# A minibinder for a Tannerella DUF4157 protein

The target is a DUF4157 domain-containing protein from Tannerella.

Target sequence: MEPFEDMKVIYNRLVPFRGFTAINLMGVVFARVEYRPLSATILRHEAIHTAQMKETAFLGFYLIYISEWLWGLLRRQSSLAAYRAIRFEREAYRYMADPSYLTRRHPYAWASMSQ

Starting binder: SSEYKKRLAELAGQIAAKEKREKELFDKSKRLVSQNIAAEKDPKASEEEKARIRAAMFETDIQKAKVLVQMNELEDAYDATKKKLEASQ

Modelled complex:
Amino acid sequence: MEPFEDMKVIYNRLVPFRGFTAINLMGVVFARVEYRPLSATILRHEAIHTAQMKETAFLGFYLIYISEWLWGLLRRQSSLAAYRAIRFEREAYRYMADPSYLTRRHPYAWASMSQ
Amino acid sequence: SSEYKKRLAELAGQIAAKEKREKELFDKSKRLVSQNIAAEKDPKASEEEKARIRAAMFETDIQKAKVLVQMNELEDAYDATKKKLEASQ
Repeated sequence: MEPFEDMKVIYNRLVPFRGFTAINLMGVVFARVEYRPLSATILRHEAIHTAQMKETAFLGFYLIYISEWLWGLLRRQSSLAAYRAIRFEREAYRYMADPSYLTRRHPYAWASMSQ
Repeated sequence: SSEYKKRLAELAGQIAAKEKREKELFDKSKRLVSQNIAAEKDPKASEEEKARIRAAMFETDIQKAKVLVQMNELEDAYDATKKKLEASQ
């Protein structure tokens, strides 16, 4: 059983904005109803973010996330390129397809993602 | 050295190709979201049609994630090669 099997997912028509699959708010995943049910791969992506949130006291996750994205924009990267460069996202996308990742993940794994 | 410069040019070409693919997938995703919204509001749309649109949206999102990882790998290789060129000068 993967650690995300007990993760709370709330399917709704309001958040995130249309065009986005889901958002992780404080370890609770809000997914748009058109993506029901979320795959194990997507749930693992969000579970990696929950681990990152726990390591950064939740608020720290959002502060670091926005800071790294804004830094990318200040370096004249596109919004998508800035998004790809966020260390939290690099970890999540790199390992979301690996069913064993969450059981072997070391604390602060995102911090060793290269930039 | 000319070897590092040749490699940078090759990586830049691969990055440009992947950026084009990324844009294509993003545009496709926008079209599918529009189709899903329209189908959800259409009383004549079947549940099978709605399910097909949702499956296409999911597959497109998976392809976007694959391209994103490939882009990061190419950009990392580009930066590493650029650092080697700078250190060789």

All structures and effects on binding here are a model's predictions, plausible but not measured.

## The middle of the binder's second helix

The first step is F58E, which replaces a binder phenylalanine that only grazes target Ser39. The modelled interaction gets much stronger, and this variant becomes the template, the best design so far and the base for further edits. Glu58 rests against target Ser39 and Thr41 and hydrogen-bonds to both the side chain and backbone of Thr41. A polar group probably suits the start of this target helix better than a bare aromatic ring.

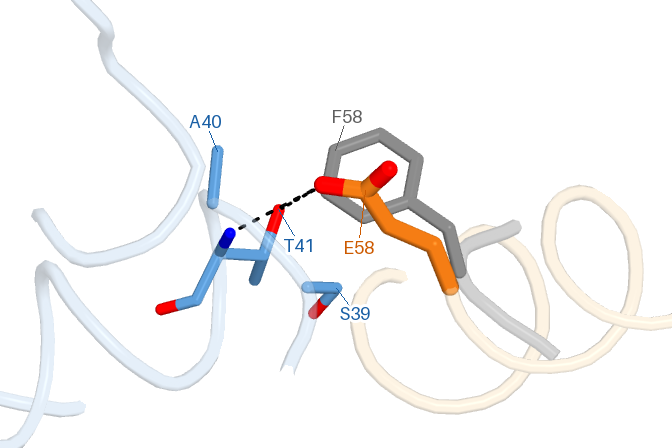
F58E beside target Ser39, Ala40 and Thr41, with the old binder overlaid on the new pose, the old side chain gray, the new one orange and target residues blue. Dashes in these pictures mark polar contacts in a single prediction; the text follows the consensus of the predictions, so the two can differ.

Next come I62Y and E75Y. Binder Ile62 lies against target Ala97, while Glu75 forms a salt bridge with target Arg84. The pair is predicted to be very harmful, so the template stays. The binder cannot be placed with confidence, leaving no contacts to explain the result or single out either tyrosine.

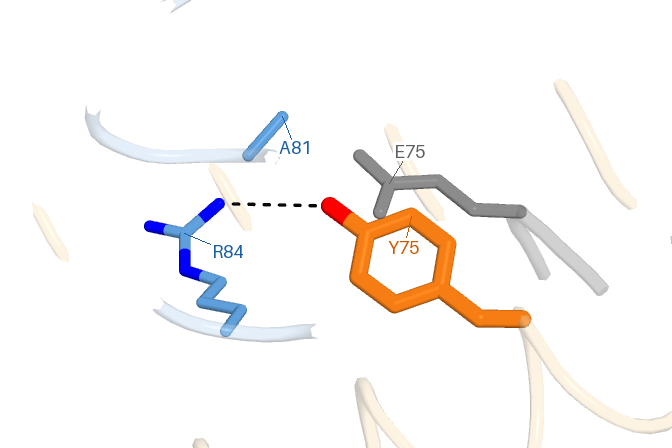
E75Y with target Ala81 and Arg84.

V69D and N72E introduce two acids. Binder Val69 touches target Tyr93 and Arg94, and Asn72 lies against target Arg84 and Arg90, hydrogen-bonding to the Arg84 backbone. This variant greatly underperforms in silico and is dropped. Glu72 gains a salt bridge with Arg90 but loses Arg84, and Asp69 only brushes Arg94. Putting charge where valine meets an aromatic ring may be costly, though the edits are not separated.

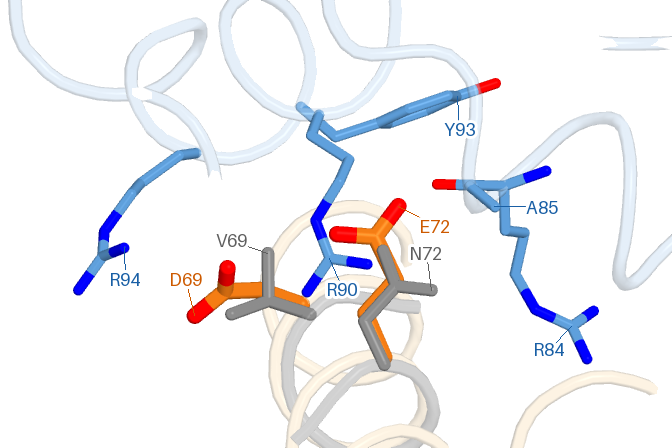
V69D and N72E among target Arg84, Arg90, Tyr93 and Arg94.

## The first helix and the target's arginines

V33H changes a valine on the binder's first helix that touches target Glu34 and Tyr35. Predicted affinity is about the same, and the template keeps valine. His33 retains both contacts and adds a hydrogen bond to the Tyr35 backbone, while binder Ile37 loses touch with Glu34. The gains and losses may cancel.

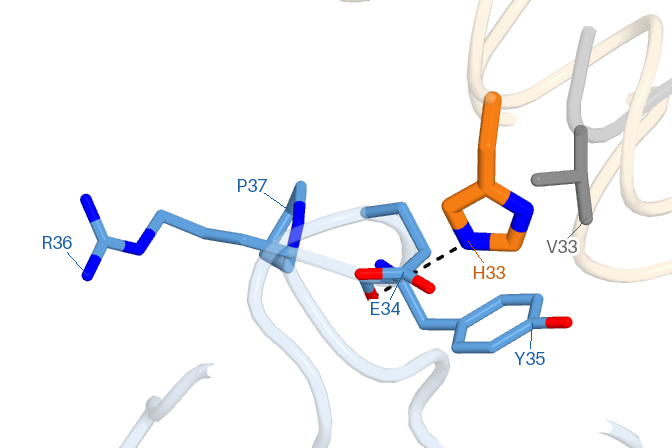
V33H beside target Glu34, Tyr35, Arg36 and Pro37.

The next step combines F26L, where binder Phe26 skims target Gly19, with E75K, at the salt bridge to target Arg84. The combination is expected to reduce affinity and is not kept. Leu26 has no lasting contact, Lys75 puts a positive charge near Arg84, and binder Asn72 stops resting on that arginine. Repulsion plausibly contributes, although neither edit is tested alone.

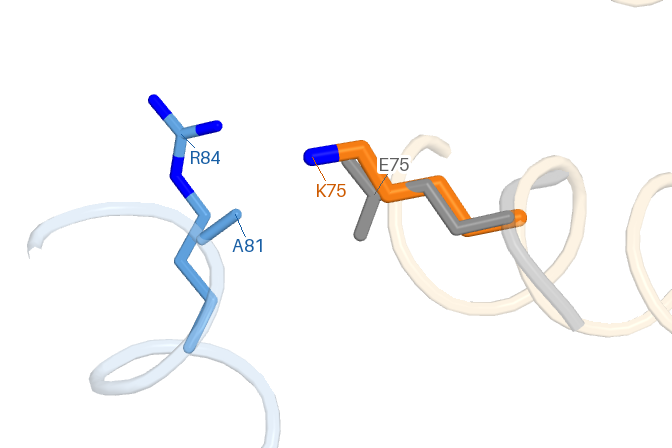
E75K near target Ala81 and Arg84.

E75Q and D76N turn two binder acids into amides; in the template they form salt bridges with target Arg84 and Arg90, respectively. The modelled interaction gets weaker, and both acids stay. Gln75 finds no steady partner and Asn76 hardly reaches Arg90, suggesting that this basic patch needs at least one of the two charges.

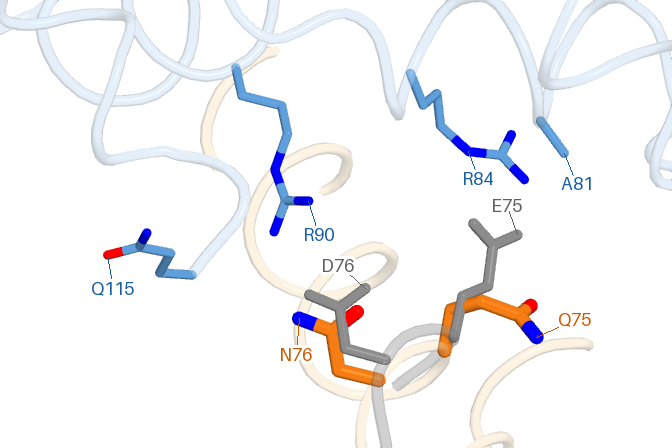
E75Q and D76N with target Ala81, Arg84 and Arg90.

## Packing near target Ile42, Tyr93 and Met96

D61I replaces a binder aspartate lying against target Ile42. The edit is predicted to be harmless but brings no clear gain, so the template stands. Ile61 touches target Thr41 as well as Ile42, while binder Glu58 trades its hydrogen bond to the Thr41 backbone for one to target Ser39. The site seems to accept either a charged or a nonpolar side chain.

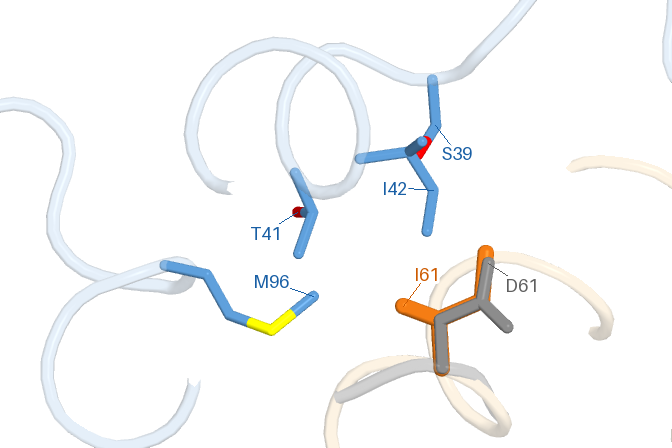
D61I with target Ser39, Thr41, Ile42 and Met96.

A65S comes together with D76N. Binder Ala65 sits against target Met96, and Asp76 pairs with target Arg90. Affinity is expected to fall sharply, and neither edit is carried forward. Ser65 hydrogen-bonds to the backbone of target Tyr93, Asn76 has no stable contact, and the whole binder shifts, giving up contacts at target Glu34, Pro37 and Ser39. A hydroxyl at a nonpolar contact, the lost salt bridge, or both could be responsible.

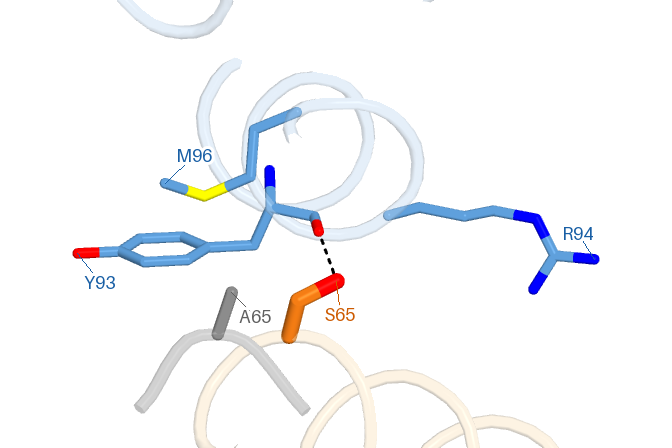
A65S beside target Tyr93, Arg94 and Met96.

V33A and L68V shorten two binder side chains: Val33, against target Glu34 and Tyr35, and Leu68, against target Arg84 and Tyr93. The variant outperforms the template in silico and takes its place. Both smaller residues keep their partners. Binder Phe26 and Lys30 now settle against target Gly19, and binder Ile37 reaches the target's own Val33. Less bulk may let the first helix sit closer, but the credit belongs to the pair.

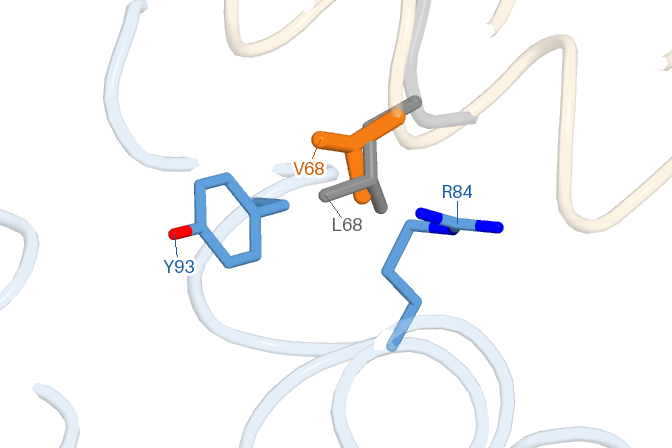
L68V with target Arg84 and Tyr93.

## Around target Arg84

In this template, binder Glu75 only brushes target Ala81 and Arg84, and E75D shortens it by one carbon. The modelled interaction hardly changes, so glutamate stays. Asp75 forms salt bridges with target Arg76 and Arg84, but binder Glu22 loses its bridge to Arg84, and binder Val68 and Val69 each lose some packing. This looks like an even exchange.

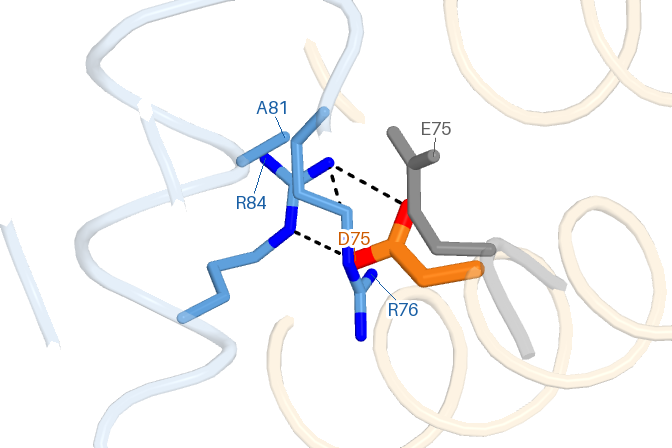
E75D among target Arg76, Ala81 and Arg84.

E58Y and N72Q alter two hydrogen-bonding binder residues: Glu58, bonded to target Thr41, and Asn72, bonded to the backbone of target Arg84. The variant performs about like the template in silico and is not adopted. Gln72 preserves the asparagine's contacts, while Tyr58 touches target Ser39 and hydrogen-bonds to the backbone of target Pro37. Position 58 apparently can do without a negative charge; tyrosine offers a polar group that phenylalanine lacks.

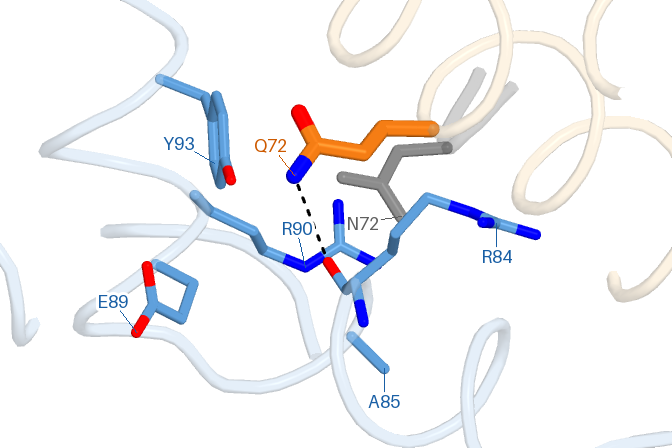
N72Q with target Arg84, Ala85, Arg90 and Tyr93.

## The target's loops

I37T changes a binder isoleucine that lies across target Val33 and Glu34. It is predicted to be harmless, and the template is unchanged. Thr37 makes only glancing contact with Glu34, so the isoleucine's packing probably contributes little.

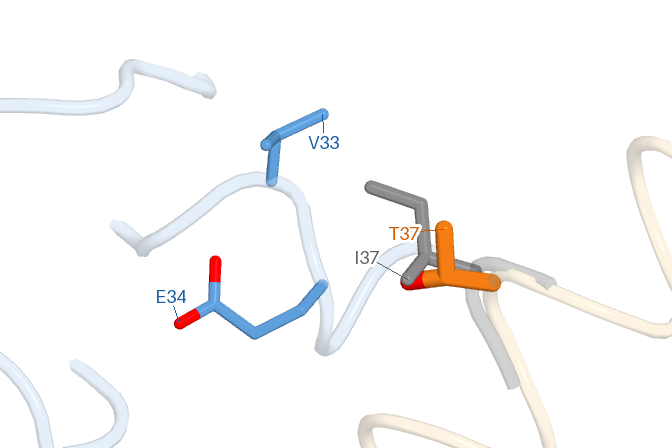
I37T beside target Val33 and Glu34.

F26N removes the binder ring that now rests on target Gly19 and Phe20. Expected affinity stays about level, and phenylalanine remains. Asn26 has no persistent contact, suggesting that the ring is dispensable even though it touches the target.

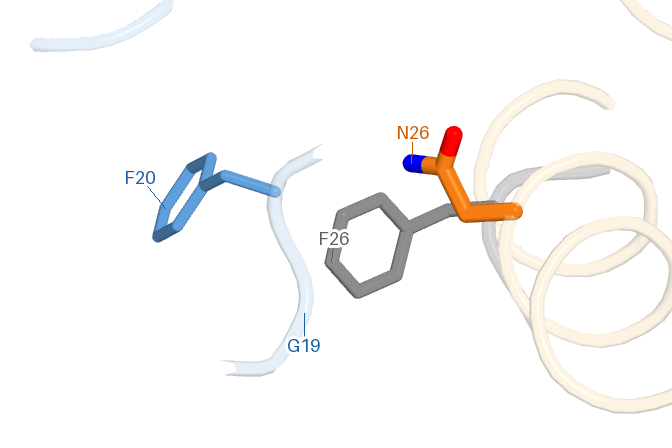
F26N near target Gly19 and Phe20.

R54A and E58T trim binder Arg54, which leans on target Pro37, and Glu58, which engages target Ser39 and Thr41. The pair makes little difference in silico and is not kept. Ala54 loses contact and Thr58 barely reaches its neighbours, but binder Glu40 gains a salt bridge with target Arg36, and binder Asp61 meets Thr41. These may compensate. The benefit of F58E may also owe something to removing phenylalanine, beyond glutamate's particular hydrogen bonds.

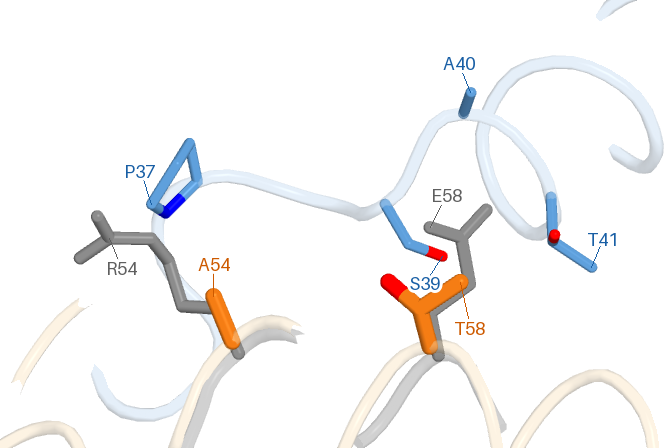
R54A and E58T with target Pro37, Ser39, Ala40 and Thr41.

## Between target Arg84 and Arg90

N72Y puts a ring where binder Asn72 touches both arginines and hydrogen-bonds to the Arg84 backbone. The modelled interaction is about as strong as before, so the template holds. Tyr72 still touches both and bonds to the Arg90 backbone instead. There appears to be room for a larger side chain.

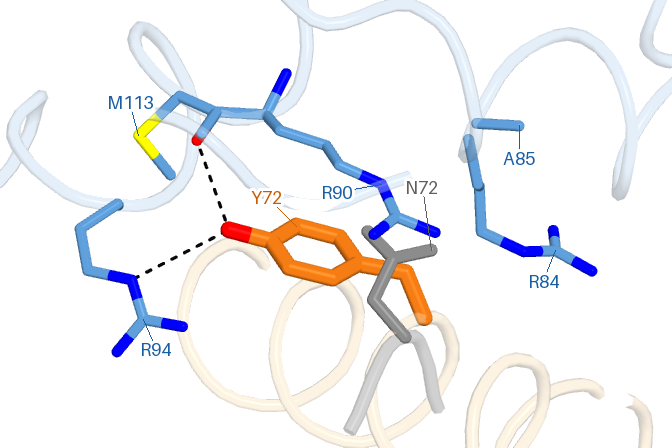
N72Y among target Arg84, Ala85, Arg90 and Arg94.

N72H edits the same asparagine, together with E75Q at the binder's light contact with target Ala81 and Arg84. The pair is predicted to be neutral and is not adopted. His72 reproduces the asparagine's contacts, Gln75 hydrogen-bonds to target Arg76, and binder Asp79 gains a salt bridge with that arginine. Tolerance of E75Q here points toward D76N as the costlier half of their earlier pairing, though the template has changed in between.

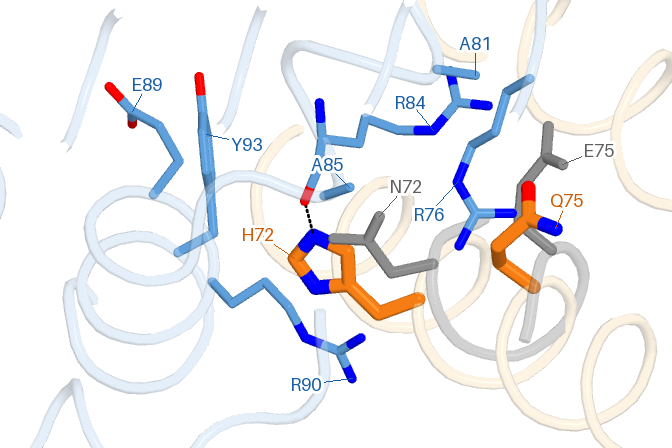
N72H and E75Q with target Arg76, Ala81, Arg84 and Arg90.

## The whole interface

The best design carries F58E, V33A and L68V. It far outperforms the start in silico, and its interface is predicted with confidence.

Final binder: SSEYKKRLAELAGQIAAKEKREKELFDKSKRLASQNIAAEKDPKASEEEKARIRAAMEETDIQKAKVVVQMNELEDAYDATKKKLEASQ

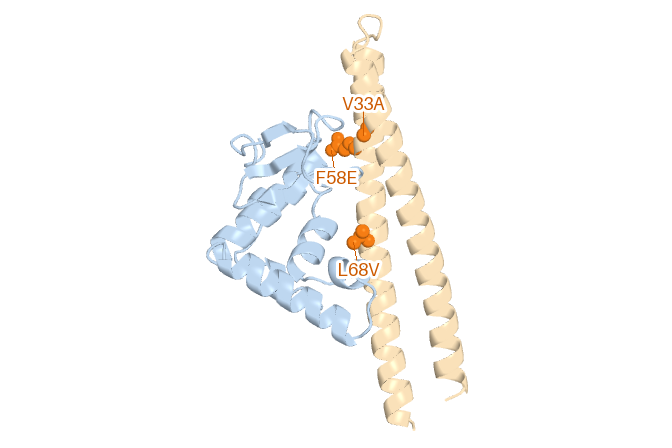
The final complex, with the target pale blue, the binder pale orange and the side chains from V33A, F58E and L68V as orange spheres.

The predictions favor a binder whose second helix lays modest nonpolar side chains, Ala65, Val68 and Val69, against the target around Tyr93 and Met96. Nearby acids meet the target's arginines, with binder Asp76 opposite Arg90 apparently the one most worth keeping. Binder position 58 does well with a polar side chain such as glutamate, and small residues at 33 and 68 are favored together. Position 72 accepts several neutral residues that hydrogen-bond to the target backbone, while 26, 37 and 61 are forgiving.

The predictions disfavor phenylalanine at binder position 58. On the less certain evidence of paired edits, they also argue against neutralizing Asp76, placing lysine at 75 or serine at 65, adding acids at both 69 and 72, or putting tyrosines at both 62 and 75.